Engineer: How does an antibody grip a site where nonpolar helix side chains lie beside charged ones and run into a small, polar chain end? That is the problem posed by this DUF465 domain-containing protein from Rhodobacterales.

The target sequence: MTDTATELSGTIKEIEEVDGCIADLETDARRDPDSKAARHNKFAVRALRRYKDRLVADRDKLLGDLTSG

The starting antibody Fv: VH: EVTLKESGPALVKPTQTLTLTCTFSGFSLTTYNVGVGWIRQPPGKALEWLANIFWNDDKAYNPSLKNRLTISKDTSKNQVVLTMTNMDPVDTATYYCARWGGSAFDVWGQGTMVTVSS VL: DIQMTQSPSSLSASVGDRVTITCLASEDILQALAWYQQKPGKAPKLLIYAADRLGSGVPSRFSGSGSGTDYTLTISSLQPEDFATYYCQQMLNKPWTFGGGTKVEIK

Structure prediction before any mutation:
């Protein structure tokens, strides 16, 4: 694997981890939706979605770089 | 509006050389990460990638057609040219040019049918 | 060369059905995968790029997923205009190979 391909693989894995965290936080929030913990989970999910948007942009750039153009 | 159009002969005899021209508008091959590719499809069969040329003049060819293909560009005319030598009846197909937009072939020409027959 | 195996090669479905088409790559393609739709006598049209990104002007009933070697195109509610042949293509390593196609027909 080239250095770019290695970085792309790592970015894809990070996106998968973030998606898992979001899913878990949302599931927990649905179990007790009016709690302080559910409000904190919703805030954390918003932050994680912003981070994911950056990771996806990185993935798209890395994919473009790998194809020579 | 991005468009591409293929031109070339509809009929080629075996052993002859096919030359196809892709004339495009609405984009430039000097733009970073842009390319033009050629893809063919025999009647009733799957798509086959042939070649690409990129903004930086890098070229790539399908190795199954090694030494039969040459791709070039004229950025001032918005044209890409594919040359394929030693044509055979099995090369009968619709030939497409398409813009490579960095991650996929995002705009395709209508295609041109090339028949290789005596 | 990376081989792309599409399945099924054909399927019959009714309007409103959920349709799933699979591409299996012979090695990890790092989400460098596109899906195209082709109707008879017409050029292919891009549906999905980068495994999961919707192409411009493509209806939201189309979605893509997958990573590694296994990739899926899903049509959530099949419409009359969706009866066509679908192709995947990997663009990680040249030659940029296509799958064999999946023909979606009216049941």
């Amino acid at each position: 694997m080239t250095d770019t391909a290695t970085e792309l693989s790592g970015t894809i894995k990070e996106i998968e981890e973030v998606d898992g965290c979001i899913a878990d936080l949302e599931t927990d929030a649905r179990r007790d939706p009016d709690s302080k913990a559910a409000r904190h989970n919703k805030f954390a999910v918003r932050a994680l979605r912003r981070y994911k948007d950056r990771l996806v942009a990185d993935r798209d750039k890395l994919l473009g770089d790998l194809t020579s153009g | 509006e991005v468009t591409l159009k293929e031109s070339g002969p509809a009929l080629v005899k075996p052993t002859q050389t096919l030359t196809l021209t892709c004339t495009f508008s609405g984009f430039s091959l000097t733009t970073y990460n842009v390319g033009v590719g050629w893809i063919r499809q025999p009647p009733g069969k799957a798509l086959e990638w042939l070649a690409n040329i990129f903004w930086n003049d890098d070229k790539a060819y399908n190795p199954s057609l090694k030494n039969r293909l040459t791709i070039s560009k004229d950025t001032s005319k918005n044209q890409v040219v594919l040359t394929m030598t030693n044509m055979d009846p099995v090369d009968t197909a619709t030939y497409y040019c398409a813009r490579w937009g960095g991650s996929a072939f995002d705009v395709w020409g209508q295609g041109t049918m090339v028949t290789v027959s005596s | 060369d990376i081989q792309m195996t599409q399945s099924p090669s054909s399927l019959s479905a009714s309007v409103g059905d959920r349709v799933t088409i699979t591409c299996l790559a012979s090695e990890d393609i790092l989400q460098a995968l596109a899906w195209y739709q082709q109707k008879p006598g017409k050029a292919p049209k891009l549906l999905i790029y980068a495994a999961d990104r919707l192409g411009s002007g493509v209806p939201s009933r189309f979605s893509g997923s997958g990573s590694g070697t296994d990739y899926t195109l899903t049509i959530s509610s099949l419409q009359p205009e969706d009866f066509a042949t679908y192709y995947c293509q990997q663009m990680l390593n040249k030659p940029w190979t296509f799958g064999g196609g999946t023909k979606v027909e009216i049941k």

Analyst: Every structure and binding effect here is computed by a model that predicts and assesses interfaces, and none is measured. Numbering runs sequentially along each chain.

Engineer: What happens with heavy-chain Asn33Phe + light-chain Asp52Ser? Asn33 grazes target Gly64 and Ser68, while Asp52 forms a salt bridge with target Arg59.

Analyst: The variant ranks far worse than the start and has no reliable pose. Losing the salt bridge may matter, but the two substitutions cannot be separated.

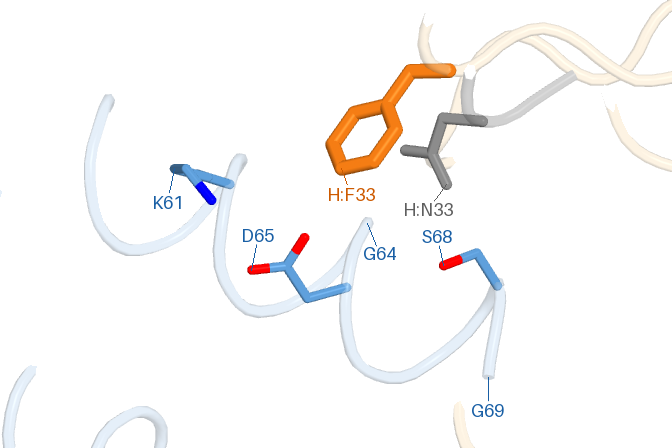
Heavy-chain Asn33Phe near target Gly64 and Ser68, with the old side chain gray, the new one orange and target residues blue. Only one of the repeated predictions is pictured each time, with dashes for its possible hydrogen bonds; the text follows the consensus of the predictions, so the two can differ.

Engineer: Light-chain Leu30 rests against Ala5, Leu8 and Ser9 on a target helix. What about Leu30Met?

Analyst: The predicted effect is negative, and the placement is uncertain. Flexible methionine may fit this patch less snugly than branched leucine.

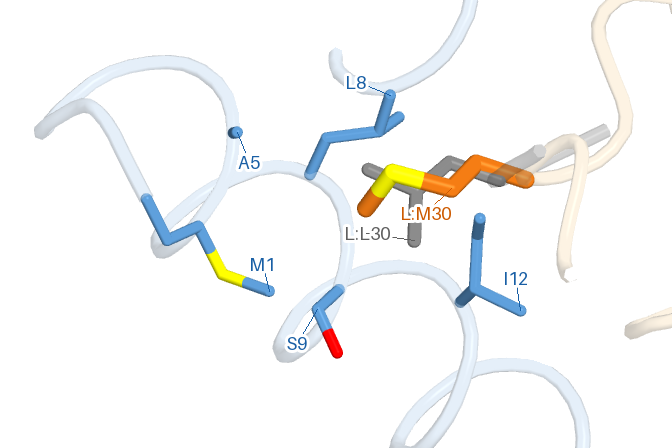
Light-chain Leu30Met beside target Ala5, Leu8 and Ser9.

Engineer: And heavy-chain Phe54Met + light-chain Asp52Arg? Phe54 covers target Ser68 and Gly69, and Asp52 pairs with target Arg59.

Analyst: It is less likely to bind, by the model, and yields no trustworthy geometry. Arginine could repel Arg59, though the missing aromatic ring could also contribute.

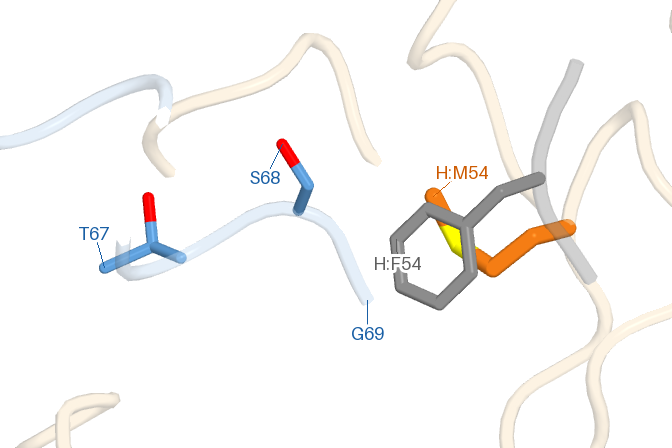
Heavy-chain Phe54Met near target Thr67, Ser68 and Gly69.

Engineer: How does light-chain Leu30Tyr fare at the target's Ala5, Leu8 and Ser9 patch?

Analyst: It is predicted to be strongly deleterious. No dependable pose emerges, but the ring may be too bulky for the space leucine fills.

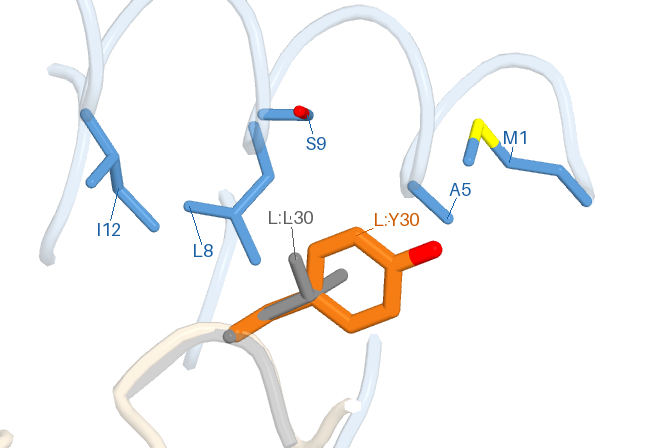
Light-chain Leu30Tyr beside target Ala5, Leu8 and Ser9.

Engineer: And light-chain Leu30Ser, against the same patch?

Analyst: That ranks worse, with contacts unresolved. Small, polar serine probably gives up leucine's nonpolar packing.

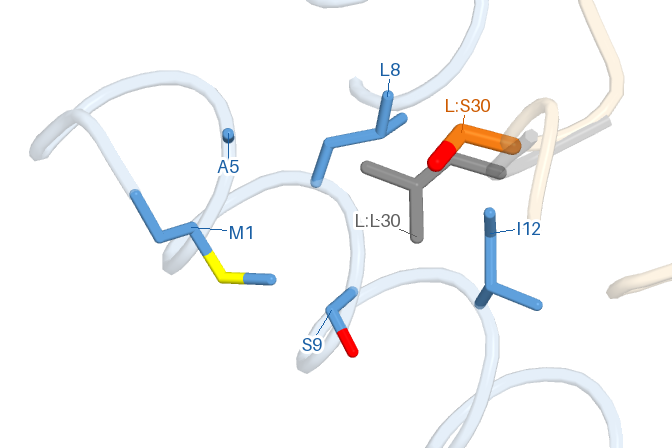
Light-chain Leu30Ser with target Ala5, Leu8 and Ile12.

Engineer: What does light-chain Leu30Val do there?

Analyst: The model finds it less likely to bind and cannot place it with confidence. Valine is nonpolar but perhaps too short.

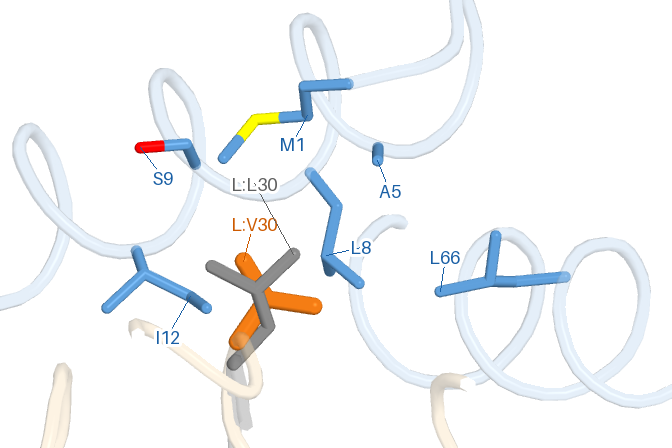
Light-chain Leu30Val near target Leu8, Ile12 and Leu66.

Engineer: Light-chain Ala32 just brushes target Leu63. What about Ala32Lys?

Analyst: The predicted effect is strongly negative. Without a settled pose, I can only infer that a long, charged side chain suits this nonpolar spot poorly.

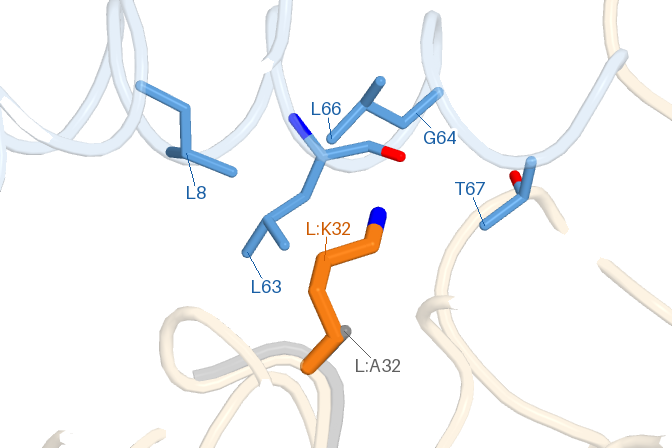
Light-chain Ala32Lys laid onto the earlier design's pose, near target Leu8, Leu63 and Leu66.

Engineer: Heavy-chain Asn56 has no persistent target contact. What does Asn56Ser change?

Analyst: It is predicted to be neutral. Serine makes no lasting contact either, which probably explains that. The starting sequence remains the working design.

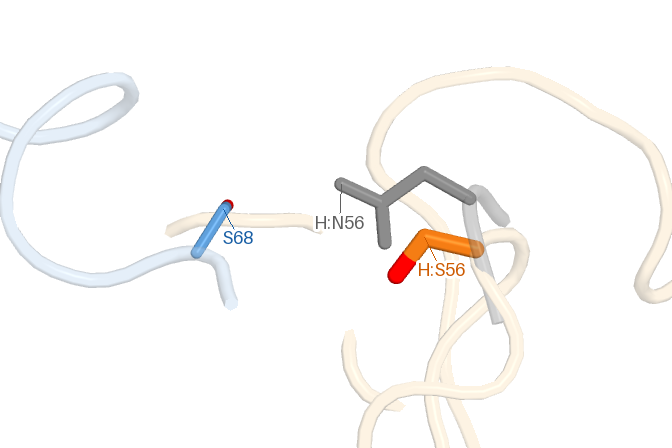
Heavy-chain Asn56Ser with target Ser68.

Engineer: And light-chain Leu92Phe, where leucine only skims target Leu66?

Analyst: It ranks better and becomes the working design. Phenylalanine packs against Leu66, suggesting that its broader surface closes a gap and buries more nonpolar area.

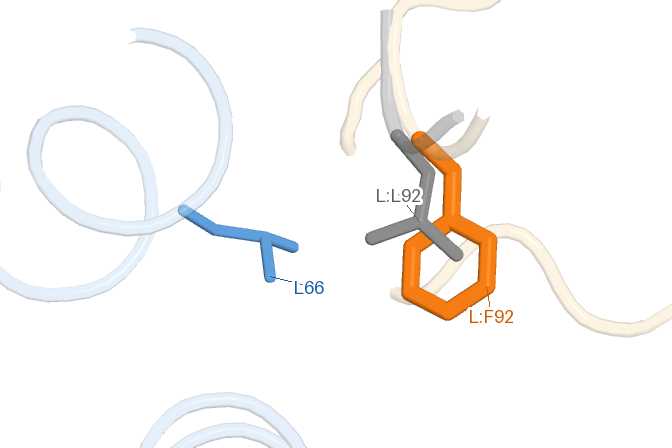
Light-chain Leu92Phe beside target Leu66.

Engineer: Light-chain Leu30 now contacts target Ile12 as well as Ala5, Leu8 and Ser9. How does Leu30Val fare in this setting?

Analyst: It is predicted to be deleterious. Valine keeps only Leu8, although light-chain Met91 gains contact with target Thr67. That supports the idea that valine cannot span the patch.

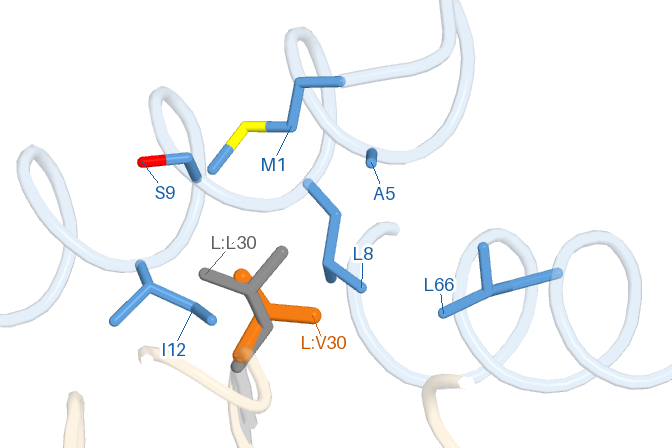
Light-chain Leu30Val with target Ala5, Leu8, Ser9 and Ile12.

Engineer: What about heavy-chain Gly102Asn + light-chain Leu30Tyr? Gly102 makes a backbone hydrogen bond to target Thr67, and Leu30 covers that helix patch.

Analyst: The pair ranks far worse, with no credible pose. Tyrosine alone is already strongly unfavorable in the starting design, so the asparagine's share is unknown.

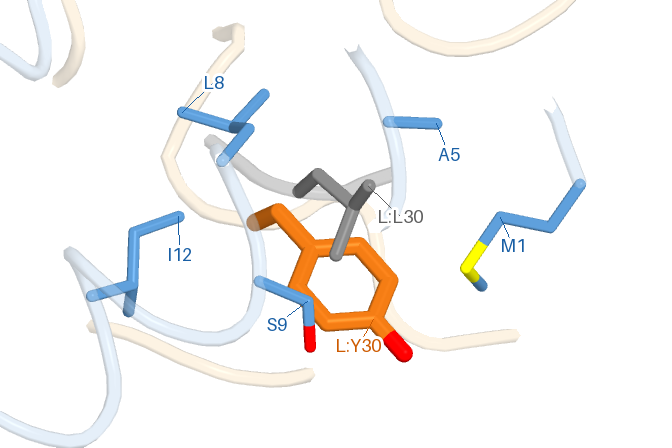
Light-chain Leu30Tyr near target Ala5, Leu8, Ser9 and Ile12.

Engineer: In the working design, light-chain Lys94 hydrogen-bonds to the backbone of target Gly69. What follows from Lys94Ser?

Analyst: Binding becomes much less likely, by the model, and the arrangement is unclear. Gly69 ends the modelled target chain, so lysine's reach and positive charge may suit its terminal carboxylate.

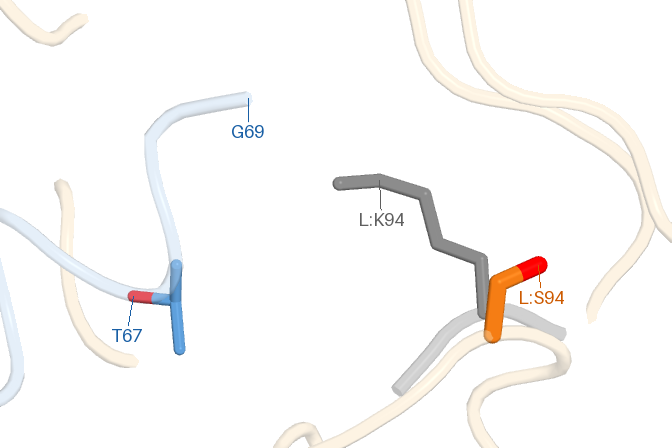
Light-chain Lys94Ser near target Thr67 and Gly69.

Engineer: Heavy-chain Phe54 now only grazes target Thr67. What about Phe54Trp?

Analyst: The predicted effect is positive, and it joins light-chain Phe92 in the working design. Tryptophan lies against target Ser68 and Gly69, probably covering the chain end better with its larger ring system. Heavy-chain Asn33 trades its hydrogen bond to Ser68 for packing. Light-chain Ala50 gains a backbone hydrogen bond to target Arg59, and light-chain Met91 meets target Thr67.

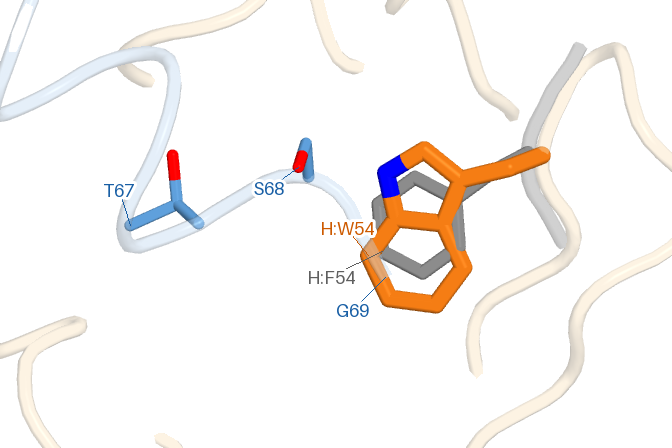
Heavy-chain Phe54Trp beside target Thr67, Ser68 and Gly69.

Engineer: And heavy-chain Tyr32Arg + light-chain Ala50Arg? Tyr32 has marginal contact with target Asp65, and Ala50 has that backbone bond to Arg59.

Analyst: This variant ranks far worse. Arg32 finds no stable partner, while Arg50 contacts target Leu63 and forms a salt bridge with target Asp60 but loses the Arg59 bond. The contacts do not readily explain so large a drop, though extra positive charge near Arg59 may be costly.

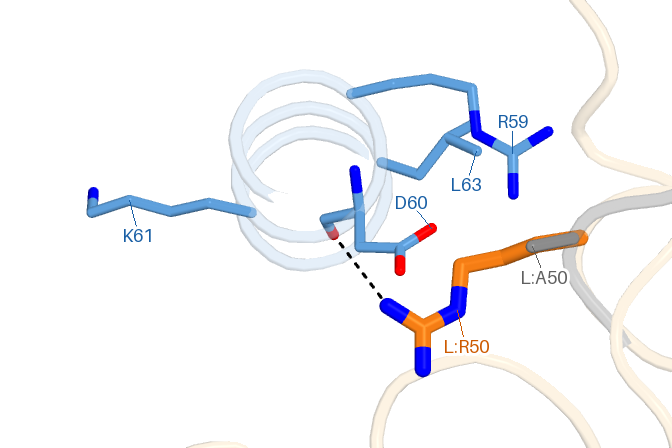
Light-chain Ala50Arg with target Arg59, Asp60 and Leu63.

Engineer: What of heavy-chain Ala104Ser, at a position without consistent target contact?

Analyst: It ranks about the same and is not carried forward. Serine also stays out of the interface. Heavy-chain Trp54 loses its contact with target Ser68, with no evident predicted cost.

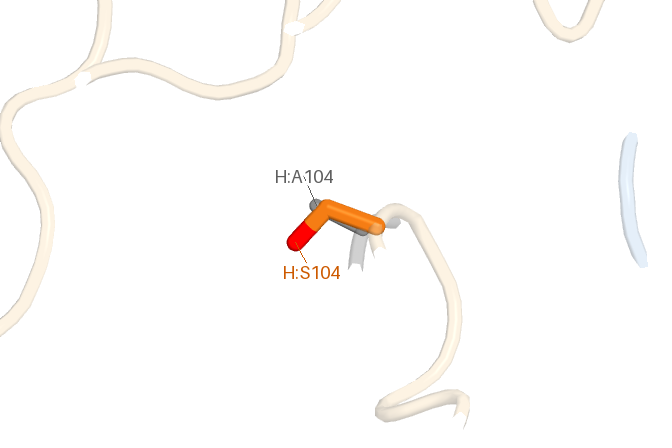
Heavy-chain Ala104Ser, with no target residue close enough to draw.

Engineer: How about heavy-chain Trp100Leu + light-chain Met91Leu? Both existing residues pack against target Thr67.

Analyst: The pair is predicted to be beneficial, and both enter the working design. Leu91 keeps its Thr67 contact, while Leu100 hardly reaches it. On the heavy chain, Trp54 gains a hydrogen bond to the Thr67 backbone, Asp58 meets target Gly69, and Ser103 meets target Leu63. Light-chain Lys94 loses its bond to Gly69, so that bond may not be the lysine's whole role. Less bulk may let the loops settle around the helix end, but neither substitution can be credited alone.

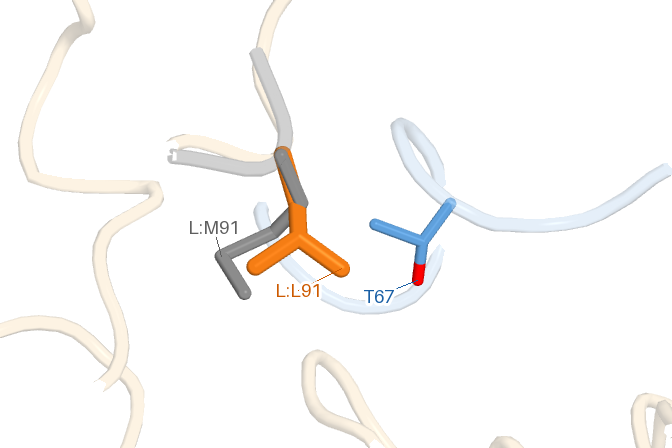
Light-chain Met91Leu beside target Thr67.

Engineer: And light-chain Ala32Gly + Leu91Phe? Ala32 brushes target Leu63, and Leu91 sits against target Thr67.

Analyst: It ranks worse. Both contacts persist, while heavy-chain Asn33 switches from packing against target Ser68 to hydrogen-bonding with it. These changes offer no clear explanation.

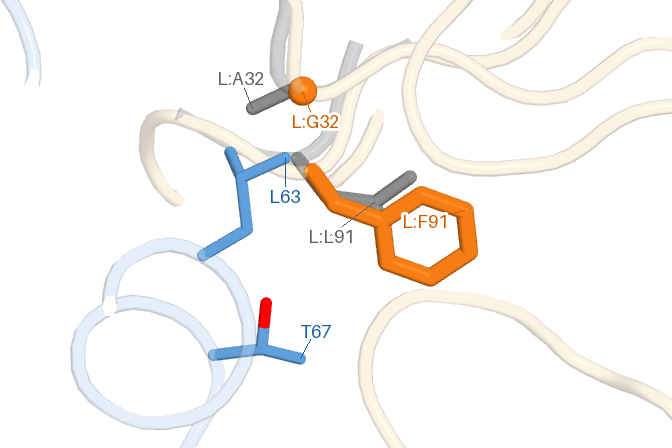
Light-chain Ala32Gly + Leu91Phe near target Leu63 and Thr67.

Engineer: Which design comes out best overall?

Analyst: The one carrying heavy-chain Phe54Trp + Trp100Leu and light-chain Met91Leu + Leu92Phe. It ranks far better than the start, with moderate confidence in its predicted interface.

Its sequence: VH: EVTLKESGPALVKPTQTLTLTCTFSGFSLTTYNVGVGWIRQPPGKALEWLANIWWNDDKAYNPSLKNRLTISKDTSKNQVVLTMTNMDPVDTATYYCARLGGSAFDVWGQGTMVTVSS VL: DIQMTQSPSSLSASVGDRVTITCLASEDILQALAWYQQKPGKAPKLLIYAADRLGSGVPSRFSGSGSGTDYTLTISSLQPEDFATYYCQQLFNKPWTFGGGTKVEIK

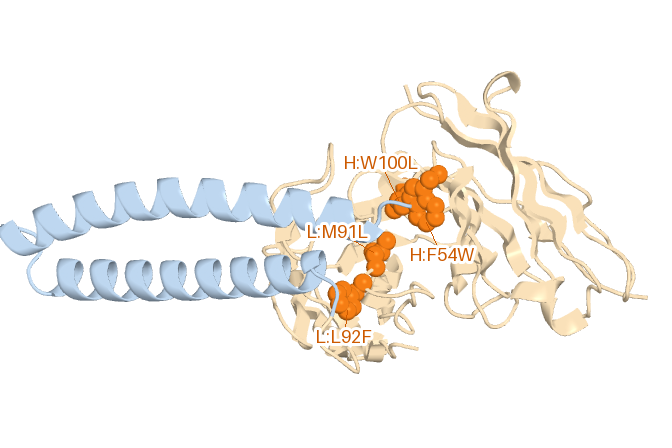
The whole final complex, with the target pale blue, the binder pale orange and side chains that differ from the start as orange spheres.

Engineer: So what does this target want from a binder?

Analyst: The predictions favor closely fitted nonpolar side chains against the helices. Light-chain Leu30 spans target Ala5, Leu8, Ser9 and Ile12, and outranks every replacement tried. Light-chain Phe92 adds a ring against target Ala5 and Leu66.

At the chain end, they favor a large aromatic, heavy-chain Trp54, over target Ser68 and Gly69, along with the leucine pair at heavy-chain 100 and light-chain 91. Target Thr67 is held by light-chain Leu91 and Trp96 and by hydrogen bonds from heavy-chain Trp54 and Gly102.

The favored design also retains polar light-chain partners, none tested alone: Gln31, the Ala50 backbone and acidic Asp52 for target Arg59, basic Arg53 for target Asp60, and Ser67 for target Glu16.

On the light chain, the predictions argue against lysine at 32, serine in place of Lys94 and, less certainly because those substitutions come in pairs, replacing Asp52 or putting arginine at 50.